Tuning a nanobody against a TetR family regulator domain

The binder covers a largely helical surface on the C-terminal domain of a TetR family transcriptional regulator from Bacillota, where hydrophobic side chains lie among polar and charged ones. All structures and binding effects here are computational predictions, with no experimental measurement behind them.

Target sequence: MNTAIESDDTHPELRKKAQKSLERMLQYIKEILYQGIQNCELRSNLDIDALATFIFSALEGGIMLSKLEGNNRHMQFNIESLSKYLEQFSLQSS

Starting nanobody (VHH): QVQLVETGGGLVQPGGSLRLSCTASGFTYDIYLETWYRQAPGKQRELVAVILLNDGNANYTDSVRGRFTISRDNTKNMVYLQMNSLKPEDTAVYYCNVNGRKSWGQGTQVTVSS

Folding the sequences together gives this model.
Amino acid sequence: MNTAIESDDTHPELRKKAQKSLERMLQYIKEILYQGIQNCELRSNLDIDALATFIFSALEGGIMLSKLEGNNRHMQFNIESLSKYLEQFSLQSS
Amino acid sequence: QVQLVETGGGLVQPGGSLRLSCTASGFTYDIYLETWYRQAPGKQRELVAVILLNDGNANYTDSVRGRFTISRDNTKNMVYLQMNSLKPEDTAVYYCNVNGRKSWGQGTQVTVSS
Repeated sequence: MNTAIESDDTHPELRKKAQKSLERMLQYIKEILYQGIQNCELRSNLDIDALATFIFSALEGGIMLSKLEGNNRHMQFNIESLSKYLEQFSLQSS
Repeated sequence: QVQLVETGGGLVQPGGSLRLSCTASGFTYDIYLETWYRQAPGKQRELVAVILLNDGNANYTDSVRGRFTISRDNTKNMVYLQMNSLKPEDTAVYYCNVNGRKSWGQGTQVTVSS
């Protein structure tokens, strides 16, 4: 396999495409969090930008670690930890 | 309340194919994480396929890589697992999950019998 393609500095169009993909993914998560606030499922005093960045980073990190290990153990752990973490921001419905 | 219904399981010979479907309902906001787990008798539930967002960022355990494909419907309410070249060790109850929620469906049994 050709390893010379690993550098994004030599492929400006690939970098620009990756930046747009990142922006779409972060915006998608932000919109989901906003919907949770509007639906009274999450606290309204959240820093949506910071939380979306954390969620995305943990899930991407989980996939990356899992690919290196050849299984989904780390992703499974991160999914479970995120679920617990997000419960702290949940509004209890009656 | 989120409800998950898995379908598409069955008895199949080695080398065969099945397509599992997952219907998710009761959401108040969108899905960003789709997963398929399996649990064989006497074993722990294992995450076998995951797709993050709808951008094709997917991962599989090595034992199913190249044989299984996770995908979603354009409507975001349907998650699929295409299983090709099935082996006896794929025998398990298969469960879908979305957004890492604690709600689980009943699962769908896949049996690969030689």

Numbering is sequential along each chain rather than by an antibody scheme. Substitutions are always in the binder, and each variant is built on the incumbent, the best design so far.

1. Is Asp30Ser/Tyr32Ile/Asn57Ser worth synthesizing, judging by its predicted binding? In CDR1, Asp30 contacts target Tyr28, Ile32 and Gln35, while Tyr32 rests against target Ile32 and Leu59. In CDR2, Asn57 hydrogen-bonds to target Glu60. Result: No, predicted binding is far worse. No reliable pose emerges, so the cause is uncertain, though shrinking three contacting side chains may remove too much support.

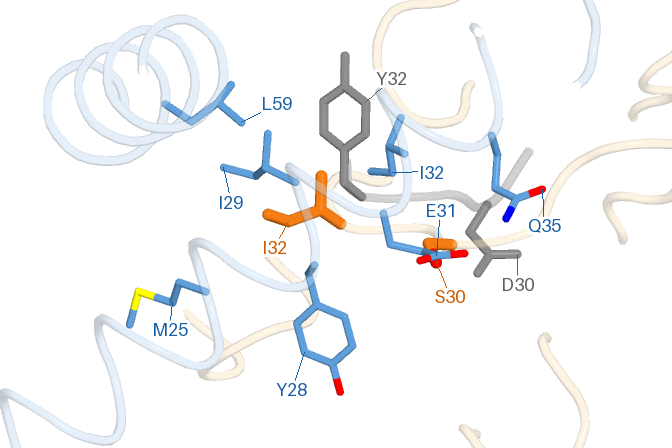
Tyr32Ile and Asp30Ser near target Tyr28, Ile32 and Gln35, with old side chains gray, new ones orange and target residues blue. Dashes in these pictures mark polar contacts in a single prediction; the text follows the consensus of the predictions, so the two can differ.

2. Should Thr28Asp/Leu33Ala/Leu53Phe go into affinity maturation? Thr28 hydrogen-bonds to target Asn39 and Glu41, Leu33 touches target Ile79, and Leu53 meets target Met25, Tyr28 and Phe56. Result: No, it is predicted to undermine binding. Ala33 still reaches Ile79, but Phe53 keeps only Tyr28, and Asp28 has no lasting partner, perhaps repelled by Glu41. Neighboring CDR1 backbone hydrogen bonds also disappear.

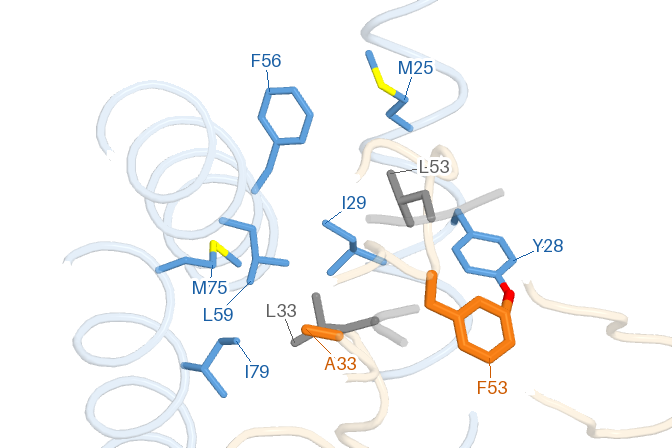
Leu53Phe and Leu33Ala with target Met25, Tyr28, Phe56 and Ile79.

3. Does modelled binding drop with Tyr32Asn/Asp55Glu? Tyr32 lies against target Ile32 and Leu59, and Asp55 in CDR2 only grazes target Met25. Result: Yes, predicted binding drops steeply. The complex cannot be modelled with confidence. A small polar amide plausibly suits this hydrophobic patch poorly, although Glu55 may share the blame.

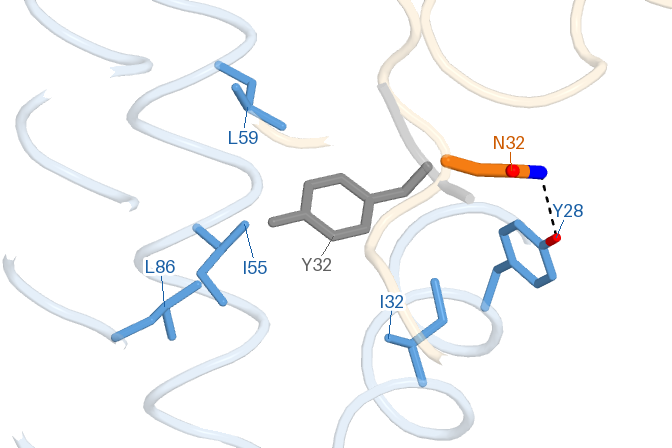
Tyr32Asn with target Tyr28, Ile32, Ile55 and Leu59.

4. Would you expect Leu52Phe/Leu53Ile to loosen the binder's hold? In CDR2, Leu52 sits against target Leu59, Glu60 and Ile63, and Leu53 against target Met25, Tyr28 and Phe56. Result: Yes, the modelled hold loosens. Phe52 trades Ile63 for Phe56, and Ile53 trades Phe56 for target Ile29. Binder Tyr29 and Asp30 lose target Gln35, suggesting that reshaping CDR2 disturbs CDR1.

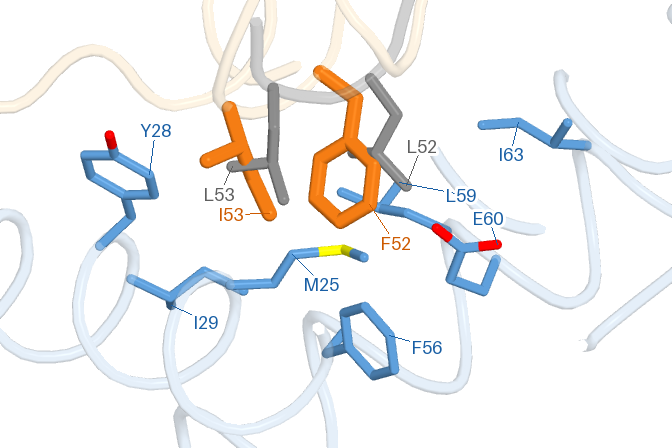
Leu53Ile and Leu52Phe with target Ile29, Phe56, Leu59 and Ile63.

5. Where does Ile31Ala/Leu52Met/Gly100Asp land relative to the incumbent? Ile31 and CDR3's Gly100 make backbone hydrogen bonds to target Tyr28 and Ser83, respectively, while Leu52 contacts target Leu59, Glu60 and Ile63. Result: Far below it in predicted binding. With no dependable pose, the cause stays open. One possibility is the cost of placing a charged Asp100 near hydrophobic target residues.

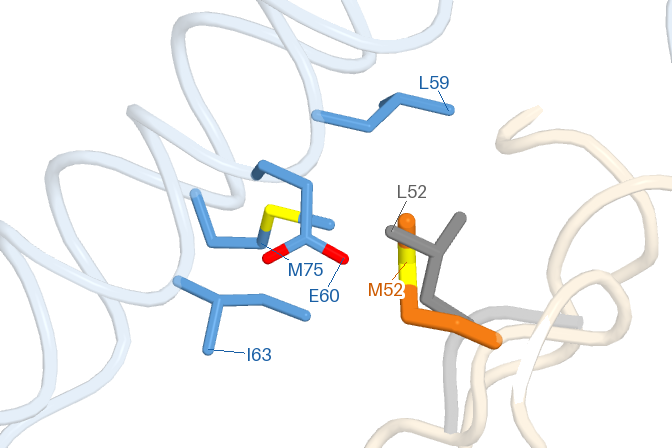
Leu52Met, with the variant laid onto the earlier design's pose, beside target Leu59, Glu60, Ile63 and Met75.

6. Is Ile31Val/Gly100Met worth making, going by its computed affinity? Both original residues engage through backbone hydrogen bonds, Ile31 with target Tyr28 and Gly100 with target Ser83. Result: Yes, predicted binding improves, and this becomes the incumbent. Both bonds survive, and Met100 adds contact with target Ile79 and Leu82. Binder Arg45 and Asn54 gain hydrogen bonds, while Leu53 loses its packing. Covering hydrophobic surface that glycine cannot reach is a likely benefit, though Val31 may contribute.

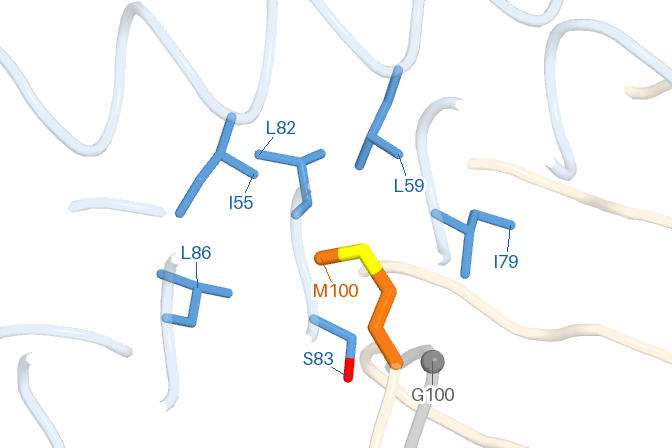
Gly100Met with target Ile79, Leu82, Ser83 and Leu86.

7. Does Leu33Tyr/Asn57Ser belong in affinity maturation? Leu33 now touches target Leu59 and Ile79, while Asn57 hydrogen-bonds to target Glu60 and Lys67 and leans on Ile63. Result: No, it is predicted to undermine binding severely. No trustworthy pose is found. Tyrosine may crowd the hydrophobic site, and serine may be too short to bridge the two charged partners.

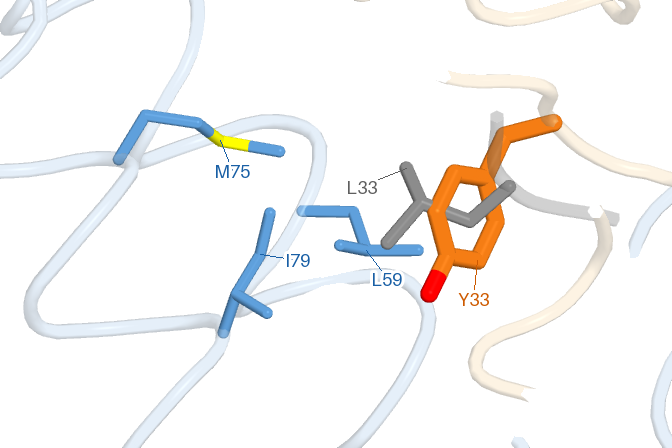
Leu33Tyr with target Leu59, Met75 and Ile79.

8. Does computed binding fall with Leu52Ile/Asp55Glu? Leu52 contacts target Phe56, Leu59 and Glu60. Asp55 touches target Met25 and lies near the like-charged Glu60. Result: Yes, predicted binding falls. Glu55 gains a salt bridge to target Arg24, and Ile52 swaps Phe56 for Ile63. However, binder Asn54 loses target Met25 and Asn57 loses Ile63. The rearranged loop may cost more than the salt bridge returns.

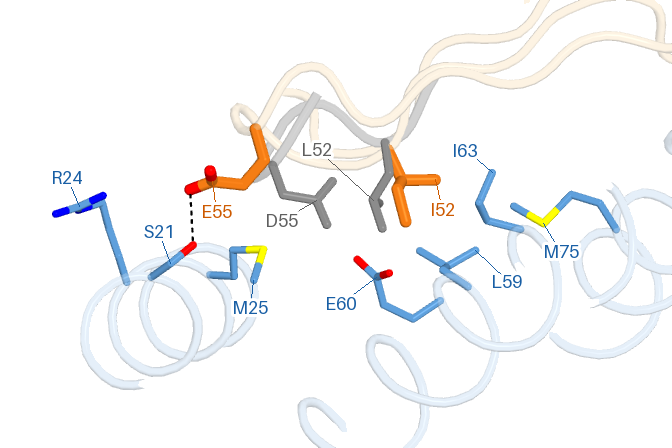
Leu52Ile and Asp55Glu with target Arg24, Met25, Glu60 and Ile63.

9. Would Asp30Glu/Tyr32Phe/Asn57Ser loosen the modelled hold? Asp30 touches target Ile32, Tyr32 nestles among target Tyr28, Ile32, Ile55 and Leu59, and Asn57 bridges target Glu60 and Lys67. Result: Yes, it is expected to loosen. Glu30 moves to Tyr28, and Phe32 remains well surrounded but leaves Ile55. Ser57 makes neither hydrogen bond, and binder Val31 loses its bond to Tyr28. These polar losses probably outweigh the retained packing.

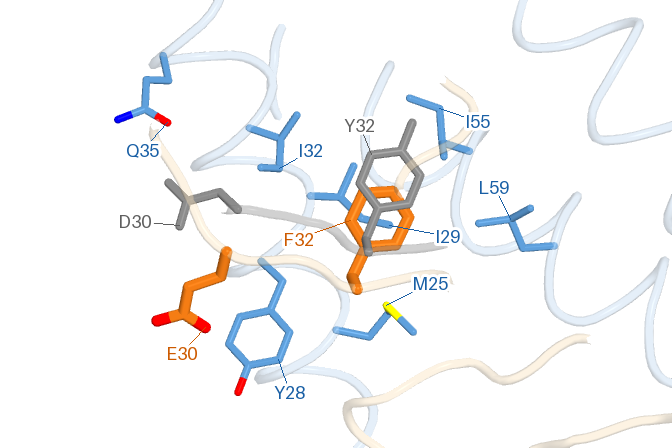
Tyr32Phe and Asp30Glu with target Tyr28, Ile32, Ile55 and Leu59.

10. How does Leu33Pro/Asn57Ser/Lys102Arg compare with the incumbent? Leu33 contacts target Leu59 and Ile79, Asn57 bonds to target Glu60 and Lys67, and Lys102 in CDR3 just brushes target Ser83 and Glu87. Result: It is predicted to land far below. The pose is too uncertain to interpret. Arginine preserves the charge, so likelier causes are proline's backbone constraint and the shortened side chain at 57.

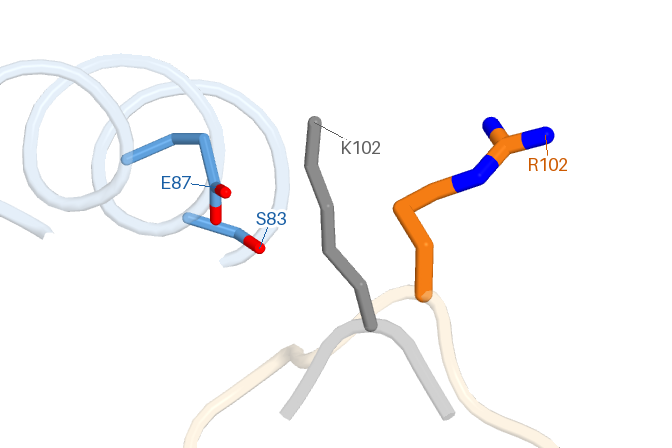
Lys102Arg, with the variant laid onto the earlier design's pose, beside target Ser83 and Glu87.

11. Is Tyr32Ile/Asn57Ser worth synthesizing? Tyr32 reaches target Tyr28, Ile32, Ile55 and Leu59, while Asn57 hydrogen-bonds to target Glu60 and Lys67. Result: No, predicted binding is much weaker. The new isoleucine meets target Met25 and Ile29 but misses Ile55 and Leu59, and Ser57 makes only glancing contacts. Framework contacts with target Asn72 and Gln76 are also lost. Both replacements may be too short to seat the binder as before.

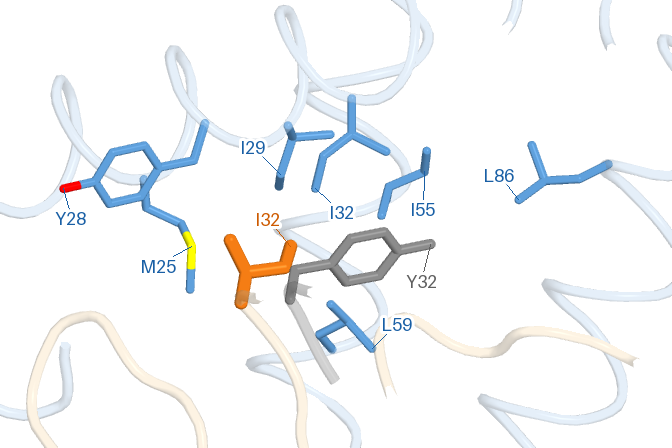
Tyr32Ile with target Met25, Ile29, Ile55 and Leu59.

12. Should Tyr32Met/Asn54Thr/Ala58Glu advance in affinity maturation? Tyr32 occupies the patch around target Ile32 and Ile55. In CDR2, Asn54 touches target Tyr28 and Phe56 and hydrogen-bonds to the Met25 backbone, while Ala58's backbone bonds to target Lys67. Result: Yes, it is predicted to boost binding and becomes the incumbent. Met32 contacts target Tyr28, Ile29, Ile32 and Ile55. Thr54 gives up the hydrogen bond but lies against Met25, Tyr28 and Ile29, and Glu58 keeps the backbone bond. Flexible methionine and threonine's methyl group may fit this hydrophobic patch better, but no substitution is isolated.

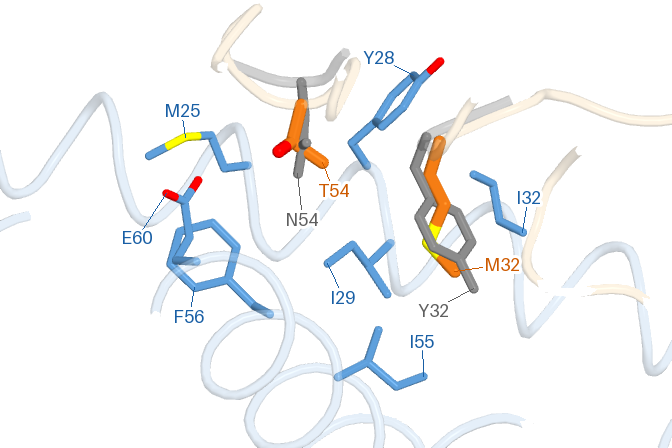
Tyr32Met and Asn54Thr with target Met25, Tyr28, Ile29 and Ile55.

13. Does predicted binding drop with Asp30Glu/Thr54Ser/Glu58Ala? Asp30 hydrogen-bonds to target Gln35 through both backbone and side chain, Thr54 touches target Met25, Tyr28 and Ile29, and Glu58's backbone bonds to target Lys67. Result: Yes, computed binding drops. Ala58 retains its bond, but Glu30 loses the side-chain bond and Ser54 loses Ile29. Aspartate's length and threonine's methyl group may both matter.

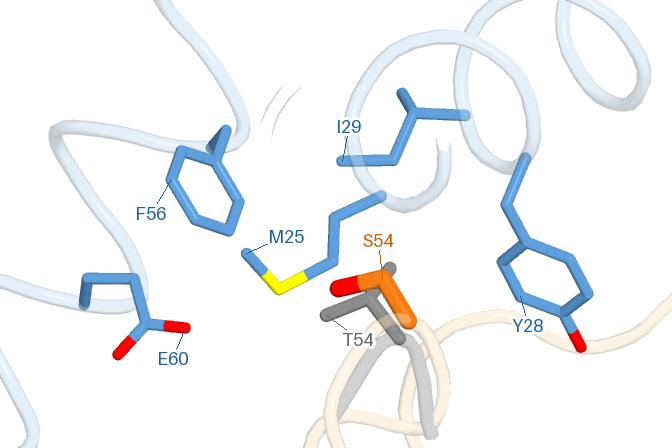
Thr54Ser with target Met25, Tyr28 and Ile29.

14. Would you expect Leu33Phe/Thr54Met/Arg101Tyr to weaken the hold? Leu33 touches target Ile79, Thr54 meets target Met25, Tyr28 and Ile29, and Arg101 in CDR3 forms a salt bridge with target Glu41. Result: Yes, the predicted hold weakens. Phe33 and Met54 reach more of the target, including Leu59, but Tyr101 finds no stable partner. Binder Met32 loses target Ile55, and Met100 loses its bond to target Ser83. The added bulk apparently cannot offset these losses and the missing salt bridge.

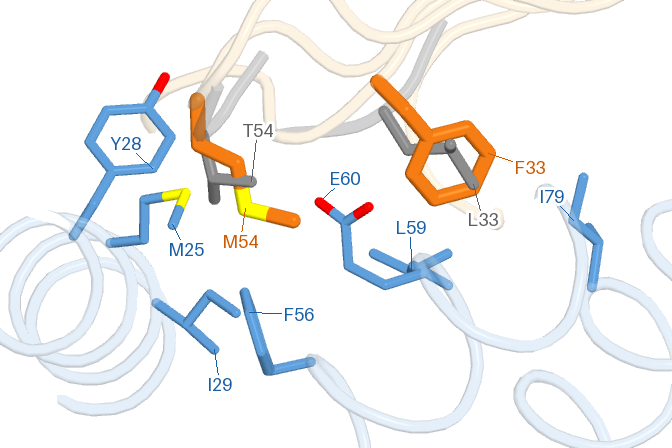
Thr54Met and Leu33Phe with target Phe56, Leu59, Glu60 and Ile79.

15. Where does Leu53Asp/Asn57Trp stand against the incumbent? Leu53 now only skims target Tyr28, while Asn57 bonds to target Glu60 and Lys67. Result: Far below it in predicted binding. Asp53 makes no persistent contact. Trp57 lies against target Ile63, Ser66 and Met75 but forms neither hydrogen bond. Binder Met32, Val50 and Leu52 each lose a contact, suggesting that the large ring or the new charge unsettles the fit.

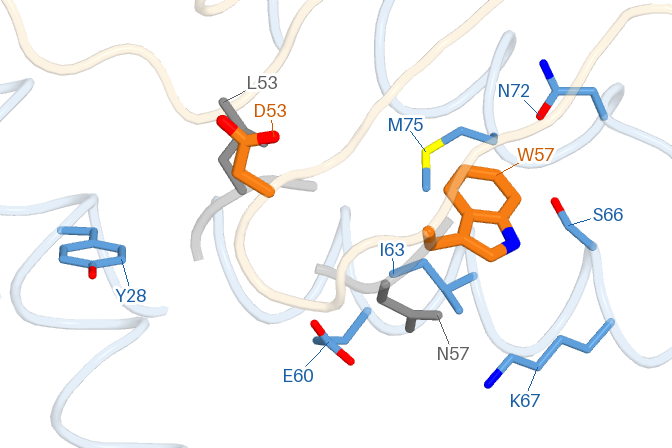
Asn57Trp and Leu53Asp with target Tyr28, Glu60, Ile63 and Lys67.

16. Is Leu33Pro/Leu52Phe/Leu53Ile worth making? Leu33 contacts target Ile79, Leu52 rests on target Leu59, Glu60 and Ile63, and Leu53 grazes target Tyr28. Result: No, it is expected to bind far worse. All three new residues touch the target, with Phe52 reaching Met75, but the pose shifts and binder Tyr29 and Asp30 lose target Gln35. The same loss accompanied this CDR2 pair in variant 4, and proline may add strain.

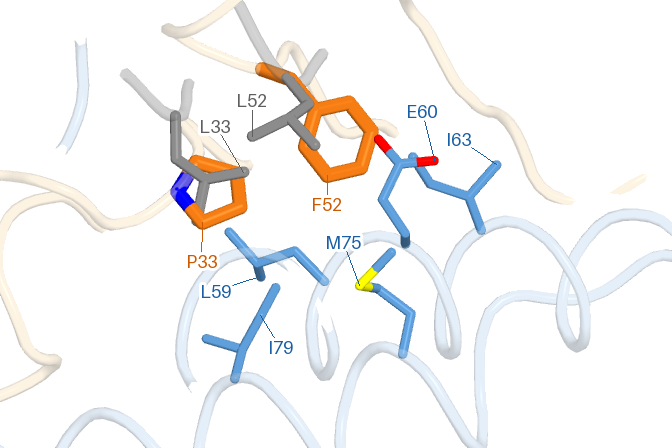
Leu52Phe and Leu33Pro with target Leu59, Ile63, Met75 and Ile79.

17. Should Thr28Tyr/Asp30Pro/Asp55His go into affinity maturation? Thr28 and Asp30 hydrogen-bond to target Asn39 and Gln35, respectively, while Asp55 touches target Met25 near Glu60. Result: No, it is predicted to undermine binding. His55 replaces the like-charge pairing with a hydrogen bond to Glu60. However, the new tyrosine makes no consistent contact, and Pro30 keeps only target Ile32. The lost CDR1 hydrogen bonds probably outweigh the gain.

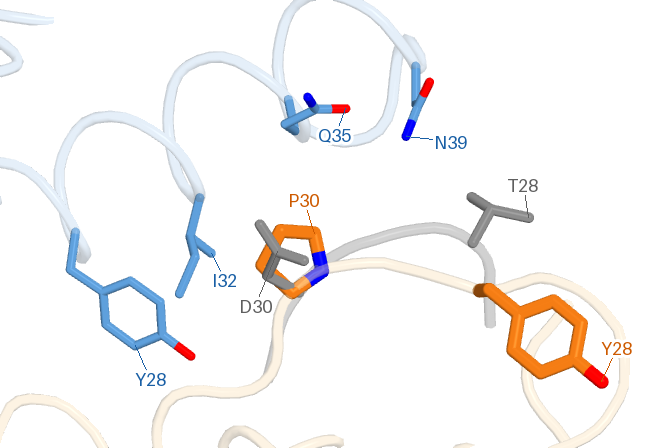
Asp30Pro and Thr28Tyr with target Ile32, Gln35 and Asn39.

The best design overall is variant 12, which carries Ile31Val/Tyr32Met/Asn54Thr/Ala58Glu/Gly100Met. It has a confidently modelled interface and is predicted to bind far better than the starting nanobody.

Final sequence: QVQLVETGGGLVQPGGSLRLSCTASGFTYDVMLETWYRQAPGKQRELVAVILLTDGNENYTDSVRGRFTISRDNTKNMVYLQMNSLKPEDTAVYYCNVNMRKSWGQGTQVTVSS

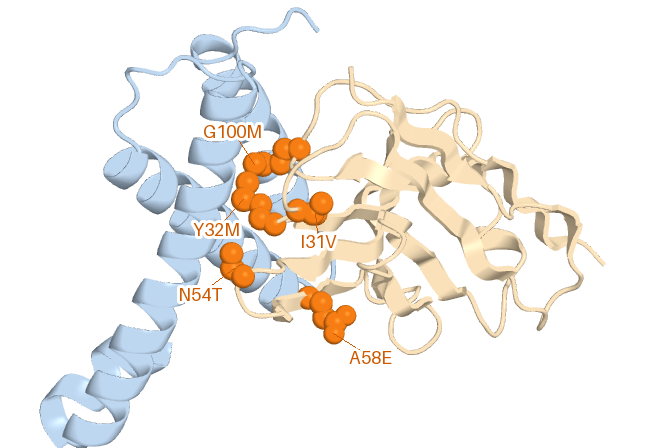
The whole final complex, with the target pale blue, the binder pale orange and side chains that differ from the start as orange spheres.

What does this target want from a binder? Every variant combined substitutions, so preferences at single positions remain inferences. The predictions favor well-fitted hydrophobic contacts: Met32 and Thr54 on the patch around target Tyr28 and Ile29, Leu52 against target Leu59 and Ile63, Leu33 against target Ile79, and Met100 against target Ile79 and Leu82.

Around these, they favor keeping compact polar residues: Thr28 for target Asn39, Asp30 for target Gln35, and Asn57 for target Glu60 and Lys67. Positive charges at binder positions 101 and 102 pair with target Glu41 and Glu87. The framework also carries the interface, with Tyr37, Leu47 and Asp62 contacting the target between Gly70 and Gln76.

The predictions argue against replacing Asn57, Asp30, Leu33 or Leu52 with the residues tried, and against a short side chain at binder position 32. Extra bulk or a new salt bridge is not favored when it comes at the cost of the existing hydrogen bonds.